# Shaping a Helical Minibinder for MsrA

How can a pair of helices fit a surface that mixes aromatic rings, exposed glycine backbone and charges of both signs? This site on peptide methionine sulfoxide reductase MsrA poses that problem: a binder must cover the nonpolar patches while finding partners for any polar groups it takes away from water.

Target sequence: MENLSPQSEATIEKATFAGGCFWCMVKPFHKYEGVLEVVSGYTGGHVPNPTYEQVCSETTGHYEAVQVTFDSAIISYPEILDIFWQSVDPTDAGGQFGDRGSSYKTAIFYHSEKQKEQAQQSKEKTQNSGPFQLPIVTPILPAQEFYPAEDYHQDYYKKNPSHYGRYFVGSGRAGFLERHWKKEAE

Starting 64-residue binder: QLLPGETKEERRFRKRMLRLMFFQILGMLYEIIDSGNFSPQQKKELKEALEDFRREFLEFLPSQ

Predicted structure:
């Protein structure tokens, strides 16, 4: 995992999202220019340095989440938000697709008041102009400490492409996204 | 349905791992359907049956 260049610090921002299984939340962002890093991890809970097993047991208060480091001169936070909405079912209060439980719920974690305002505007726009028939329930929360997940979980779609692809389809995520956004079933 | 000597926390983790394995199996079945010599209508019907099966499995093995 590469560190950010000091030469880009003036326009470098972080965006943090929970969208269910964090294996599935990395690839959507990684493919865009201006996205410098996407880290899978845990946030929003009360247990420091949690393990995957602890989070899966729903005793930590943590979401599975991703933290995106991006260059705002190349890709804007509203554009990053658009990627997020196209990656999740934001009307699901109990998890994401076949993945049920508190650690699989959606959330947007803002890192500044500007990001909070942009997330609120993006949520309203997506509710009014997006493909969802039910109310968007995704909370907009202040960012908290982000704990990177174990190395096995990082870049899972690259390390385990067959398992990733089967899970992406088998959990119901692929079908949902295709029906709502006419995305490829892959 | 706790196993002998299992805590509630261990059961939640075990159920989550079982769901992950189940979704892998479903993904493989979708691949078999897509690669098979089926008509578009047959593929649609088989995929709908898999969607029904996923729903039934999740009701059988609830998160709690």
């Amino acid at each position: 995992m590469e560190n950010l260049s000091p030469q880009s610090e003036a326009t470098i921002e972080k965006a943090t999202f929970a969208g269910g299984c964090f294996w599935c939340m990395v690839k959507p962002f990684h493919k865009y220019e201006g996205v410098l890093e996407v880290v899978s991890g845990y946030t929003g809970g009360h247990v420091p340095n949690p393990t995957y097993e602890q989070v899966c047991s729903e005793t930590t208060g943590h979401y599975e989440a991703v933290q995106v480091t991006f260059d705002s001169a190349i890709i804007s936070y509203p554009e990053i938000l658009d990627i997020f909405w196209q990656s999740v079912d934001p009307t699901d209060a109990g998890g994401q697709f076949g993945d049920r439980g508190s650690s699989y719920k959606t959330a947007i974690f803002y890192h500044s008041e500007k990001q909070k305002e942009q997330a609120q505007q993006s949520k309203e726009k997506t509710q009014n102009s997006g493909p969802f028939q039910l109310p968007i329930v995704t909370p907009i929360l202040p960012a908290q400490e982000f704990y990177p997940a174990e190395d096995y979980h990082q870049d899972y779609y690259k390390k385990n492409p067959s398992h990733y692809g089967r899970y992406f389809v088998g959990s119901g995520r692929a079908g949902f996204l295709e029906r709502h956004w006419k995305k490829e079933a892959e | 349905q706790l196993l002998p000597g299992e805590t509630k926390e261990e059961r939640r983790f075990r159920k989550r791992m079982l769901r992950l394995m189940f979704f892998q199996i479903l993904g493989m079945l979708y691949e078999i359907i897509d690669s098979g010599n089926f008509s578009p209508q047959q593929k649609k019907e088989l995929k709908e049956a898999l969607e029904d099966f996923r729903r039934e499995f999740l009701e059988f093995l609830p998160s709690q």

All structures and binding effects here are model predictions, so experiments might show something different. Each round mutates the best design so far, and mutations carry forward only where stated.

## The face of helix 1

Round 1. What do R16L, F23N and G27Y do together? Binder Arg16 rests against target Cys56 and Tyr104, forms salt bridges with Glu58 and Glu64, and hydrogen-bonds to Ser103. Binder Phe23 covers target Gly98, Tyr167, Gly170 and Ser171, while binder Gly27 grazes target Arg166 and Gly170.

Prediction: The modelled interaction gets much weaker, and no reliable pose emerges. Lost charge pairing, lost aromatic packing or crowding at position 27 could each contribute.

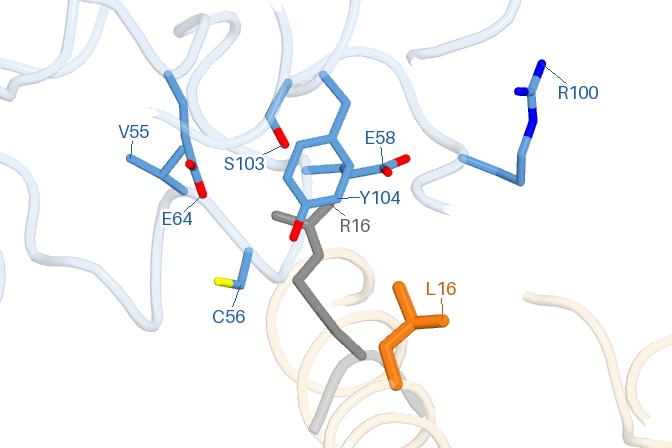
R16L, with the variant laid onto the earlier pose, shows the old side chain in gray, the new in orange, and target residues including Glu58, Glu64 and Ser103 in blue. Throughout, dashed lines are the polar contacts of just the one model drawn; the discussion ignores those that don't recur across predictions.

Round 2. What follows from R12N, F23N and Q24I? On either side of the Phe23 ring, binder Arg12 and Gln24 hydrogen-bond to the target backbone at Ser57 and His163, respectively.

Prediction: The combination is predicted to weaken binding. The binder adopts a different pose, with Asn23 hydrogen-bonding to target Asp99 and Tyr167, while Asn12 and Ile24 hardly reach the target. The new bonds apparently cannot repay what is lost.

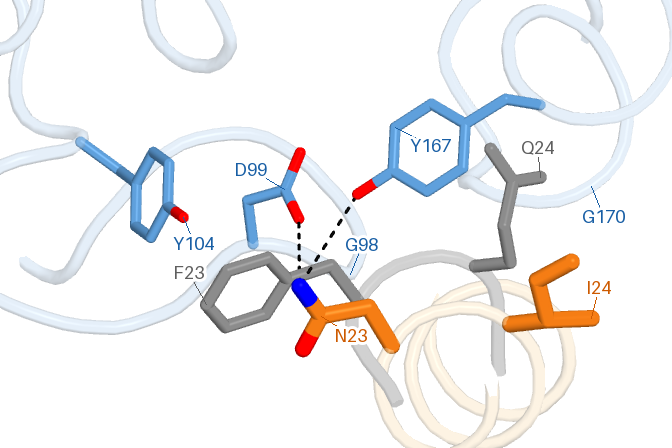
F23N and Q24I appear near target Asp99, Tyr167 and Gly170, with the old binder laid onto the new pose.

Round 3. How does L20F fare, where binder Leu20 leans on target Tyr167?

Prediction: Modelled binding stays about the same. Phe20 reaches target Trp23 as well as Tyr167, but binder Met17 loses target Tyr52, so the gain and loss may cancel.

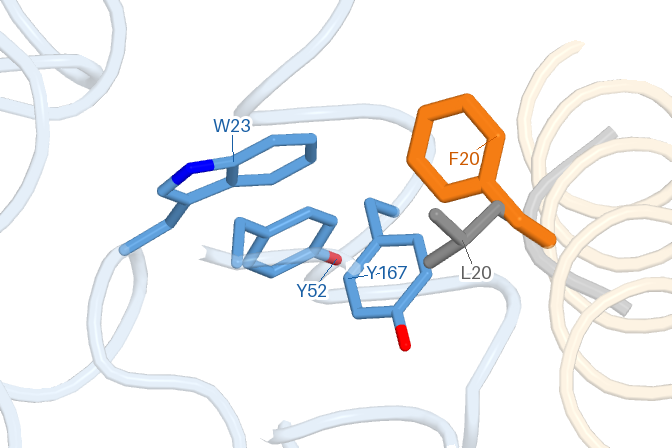
L20F is shown with target Trp23, Tyr52 and Tyr167.

Round 4. What about M28F, where binder Met28 lies against target Arg166?

Prediction: Binding is predicted to change little. Phe28 meets the same arginine, suggesting that either nonpolar side chain serves. Binder Arg54 gains a hydrogen bond to the backbone of target Val169, without evident benefit.

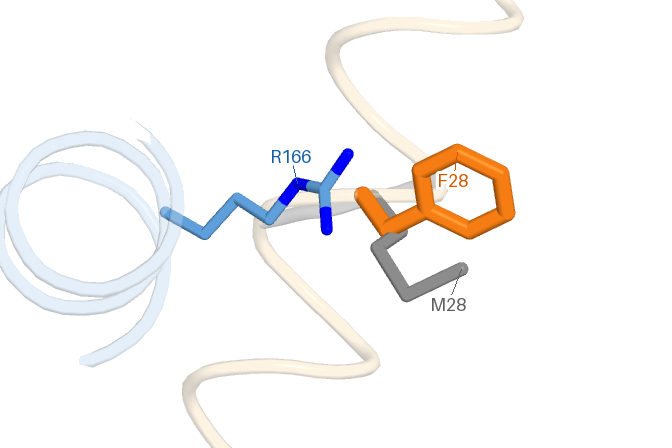
M28F is shown beside target Arg166.

## Where both helices meet the target

Round 5. What happens with L58N, on helix 2, where binder Leu58 touches target Gly98?

Prediction: The modelled interaction holds roughly steady. Asn58 only brushes Gly98, but binder Arg19 and Arg54 gain hydrogen bonds to the target backbone at Gly98 and Val169, respectively, which may compensate.

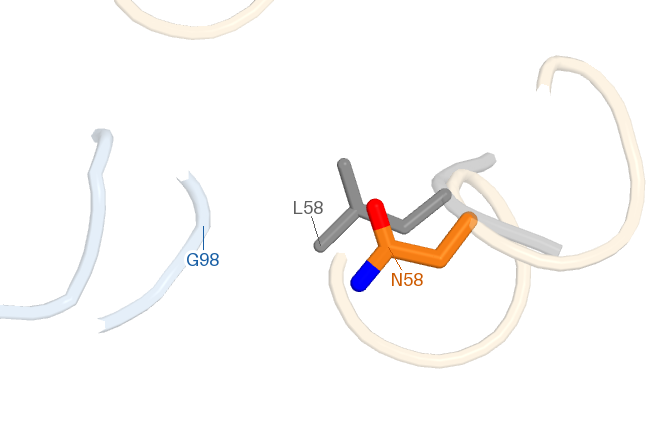
L58N is shown beside target Gly98.

Round 6. How do R16L, L26S and R54G act together? Binder Arg16 pairs with target Glu58 and Glu64, and binder Leu26 skims target Gly170. Binder Arg54 hydrogen-bonds to that glycine's backbone and touches target Ser171.

Prediction: These mutations are predicted to diminish binding sharply, leaving no trustworthy pose. Removing both arginines may loosen two separate attachments, and glycine may destabilize helix 2.

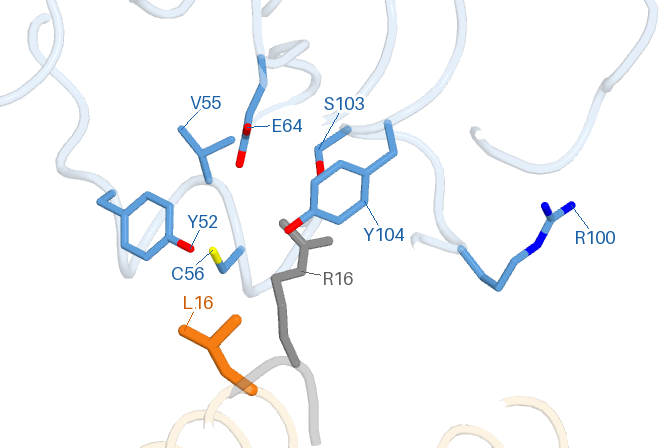
R16L is shown among target Cys56, Glu64, Ser103 and Tyr104.

Round 7. What if R16L comes with G27E and Y30E? Besides Arg16 with its salt bridges, this replaces binder Gly27, close to target Arg166 and Gly170, and binder Tyr30, which rests on target Val169.

Prediction: The modelled interaction becomes far weaker, again without a dependable pose. Every variant with R16L has behaved this way, which casts suspicion on it, although it always comes with other mutations.

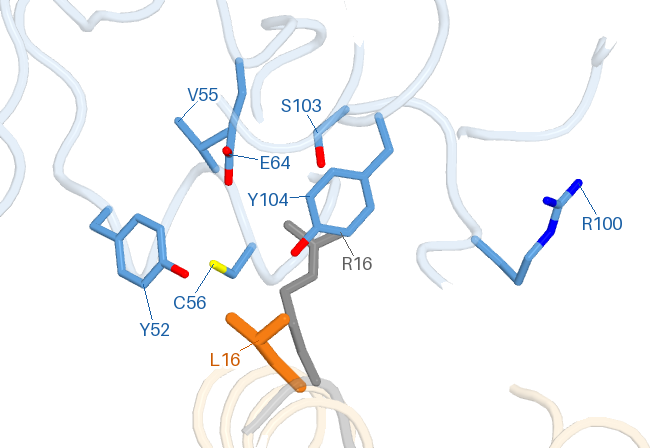
R16L appears near target Cys56, Glu64 and Tyr104, with the variant laid onto the earlier pose.

Round 8. What do M17E, L26F and L58K bring? Binder Met17 contacts target Tyr52, while binder Leu26 just reaches target Gly170 and binder Leu58 meets target Gly98.

Prediction: Weaker binding is expected. Phe26 settles on Gly170, but Glu17 has no steady partner and Lys58 sits near target Arg100. Binder Arg16 loses its salt bridge to target Glu58, though binder Arg19 gains one to target Asp99. Repulsion between Lys58 and Arg100 is one plausible cost.

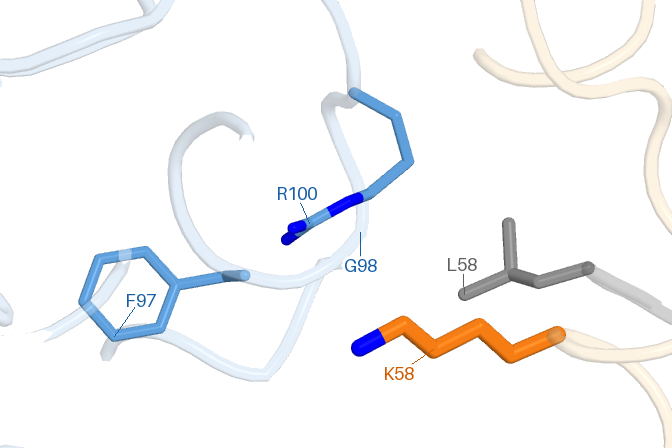
L58K is shown with target Phe97, Gly98 and Arg100.

Round 9. What comes of F13Y, L26I and R54H? Binder Phe13 lies over target Tyr52, Glu53 and Cys56. Target Gly170 has only glancing contact with binder Leu26, and a backbone hydrogen bond to binder Arg54.

Prediction: The trio is predicted to strengthen binding, and this variant replaces the starting binder as the best design so far. Tyr13 rests on target Glu53 and Cys56. Ile26 and His54 both press against Gly170, with His54 preserving the hydrogen bond, and binder Leu61 gains target Gly98 and Arg100. Because glycine has no side chain, it allows close approach, and a snugger fit there may explain the gain. This round cannot apportion the credit.

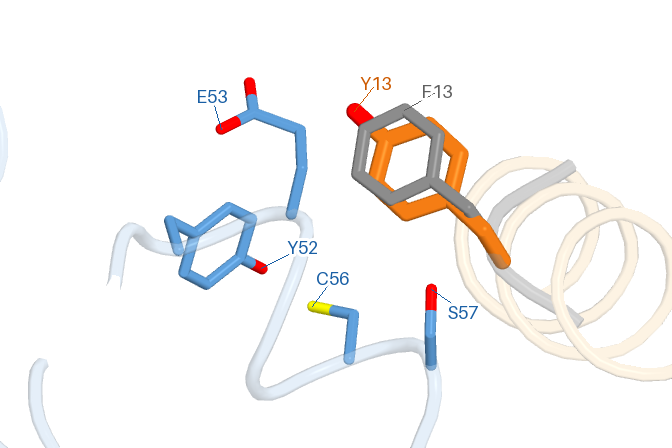
F13Y is shown with target Tyr52, Glu53, Cys56 and Ser57.

## Around the target's glycines

Round 10. How does this design respond to R19D, F23N and L61W? Target Gly98 and Arg100 contact binder Leu61 and, faintly, binder Arg19. Binder Phe23 spans target Gly98, Tyr167, Gly170 and Ser171.

Prediction: Computed binding gets much weaker, and the pose is uncertain. Possible causes include the missing Phe23 ring, a new negative charge near target Asp99, and tryptophan's bulk.

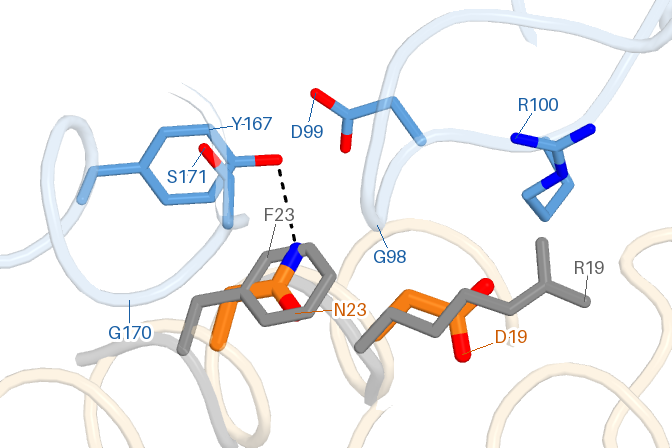
F23N and R19D are shown with target Gly98, Asp99, Arg100 and Tyr167.

Round 11. What does I26L do alone, restoring leucine where binder Ile26 meets target Gly170?

Prediction: The reversal is predicted to weaken binding greatly. Leu26 still touches Gly170, but binder His54 loses both its packing and its hydrogen bond there, and binder Leu61 leaves target Gly98. Isoleucine branches nearer the backbone than leucine and may help seat helix 2, at least alongside His54.

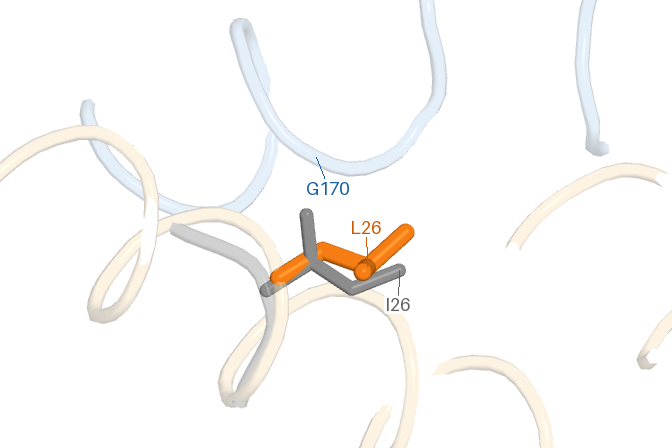
I26L is shown beside target Gly170.

## Polar patches and aromatic surfaces

Round 12. What is the effect of R16Y? In the best design so far, binder Arg16 lies against target Cys56 and Tyr104 and hydrogen-bonds to Ser103.

Prediction: The modelled interaction gets weaker. Tyr16 instead packs against target Tyr52 and hydrogen-bonds to it. A rigid, neutral ring probably cannot match arginine's reach and positive charge in this acidic neighborhood.

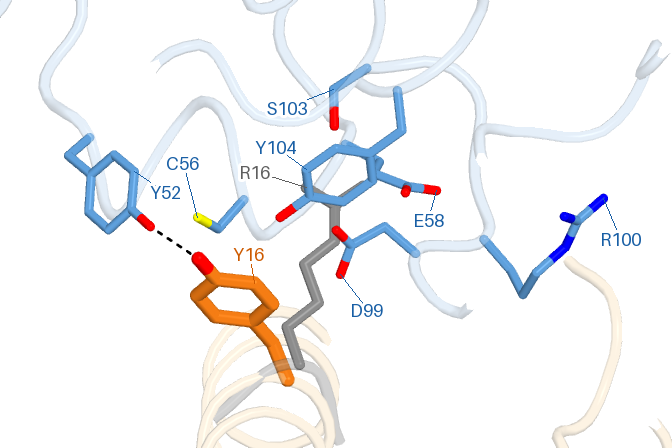
R16Y is shown among target Tyr52, Cys56, Glu58, Ser103 and Tyr104.

Round 13. How does P62D fare, where binder Pro62 touches target Arg100 near the end of helix 2?

Prediction: This mutation is predicted to diminish binding. Asp62 contacts Arg100 without forming a salt bridge, and binder Leu61 loses target Gly98 and Arg100. Proline may shape the helix end in a way that an opposite charge cannot replace.

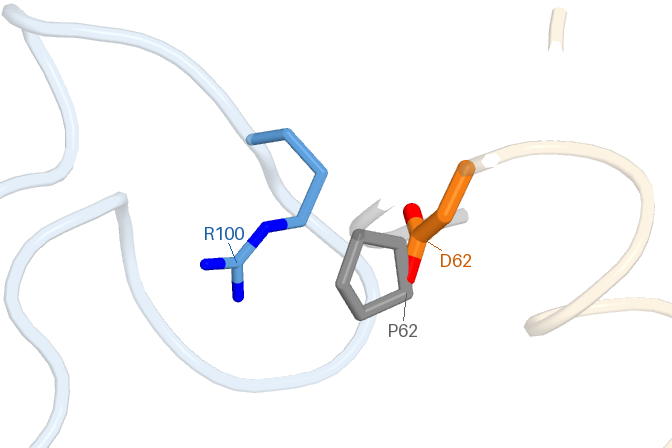
P62D is shown beside target Arg100.

Round 14. What happens with Q24V, where binder Gln24 touches target His163 and hydrogen-bonds to its backbone?

Prediction: Valine is predicted to boost binding, and it is carried forward. Val24 gives up the hydrogen bond but nestles against target His163, Arg166 and Tyr167. Binder Met17 and Leu20 also gain target Tyr52 and Trp23, respectively. A compact nonpolar group seems to help helix 1 fit more closely. The similar Q24I in round 2 came with two other mutations, which may have masked its effect.

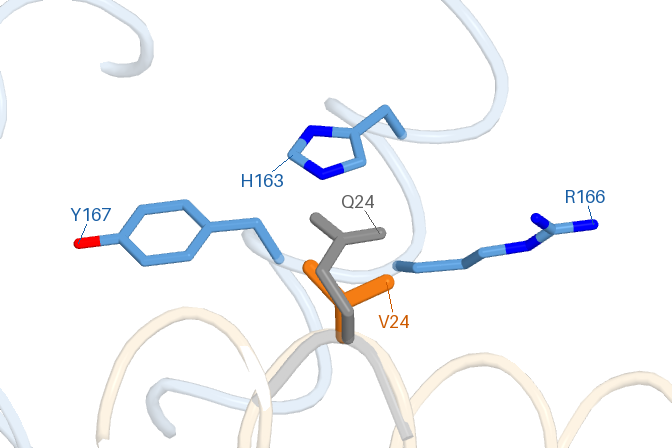
Q24V is shown with target His163, Arg166 and Tyr167.

Round 15. What does F23S do, where binder Phe23 covers target Gly98, Tyr167, Gly170 and Ser171?

Prediction: The modelled interaction gets far weaker. Ser23 keeps Tyr167 and Ser171 but reaches neither glycine. A small polar group apparently cannot span this patch, which also fits the poorer outcomes of every variant containing F23N.

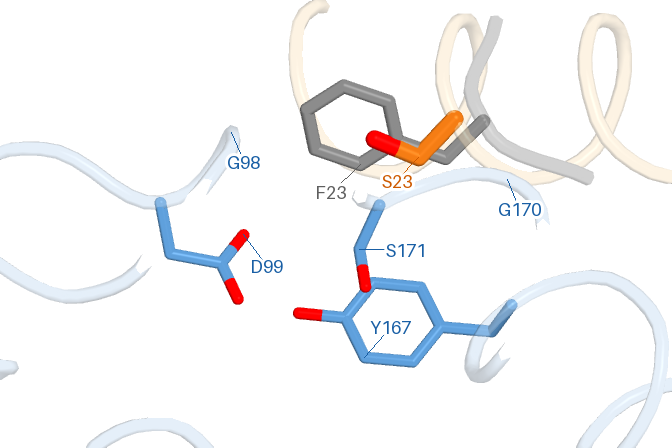
F23S is shown with target Gly98, Tyr167, Gly170 and Ser171.

## The whole interface

The best design overall carries F13Y, Q24V, L26I and R54H. It is predicted to bind more strongly than the starting binder, with a confidently modelled interface.

Final sequence: QLLPGETKEERRYRKRMLRLMFFVIIGMLYEIIDSGNFSPQQKKELKEALEDFHREFLEFLPSQ

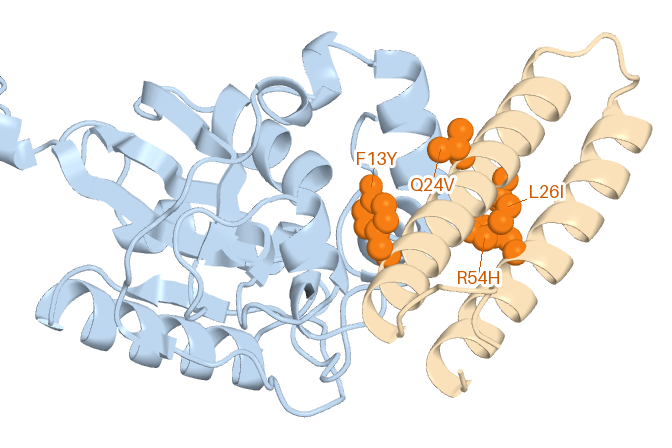
The final complex shows the target in pale blue and the binder in pale orange, with side chains that differ from the start as orange spheres.

The predictions favor a binder whose first helix carries most of the interface. Position 16 suits a long, positive arginine beside target Glu58 and Ser103, and position 23 a broad aromatic ring across target Gly98, Tyr167 and Gly170. Position 24 favors compact valine, and position 26 isoleucine over leucine. On helix 2, His54 hydrogen-bonds to target Gly170 and Leu61 covers target Gly98, although their separate contributions, like that of binder Tyr13, remain untested.

Binder positions 20 and 28 tolerate phenylalanine, and position 58 tolerates asparagine. The predictions argue against replacing Arg16, shrinking Phe23 to a polar residue, or exchanging Pro62 for aspartate, and, more tentatively, against putting a positive charge at position 58 beside target Arg100.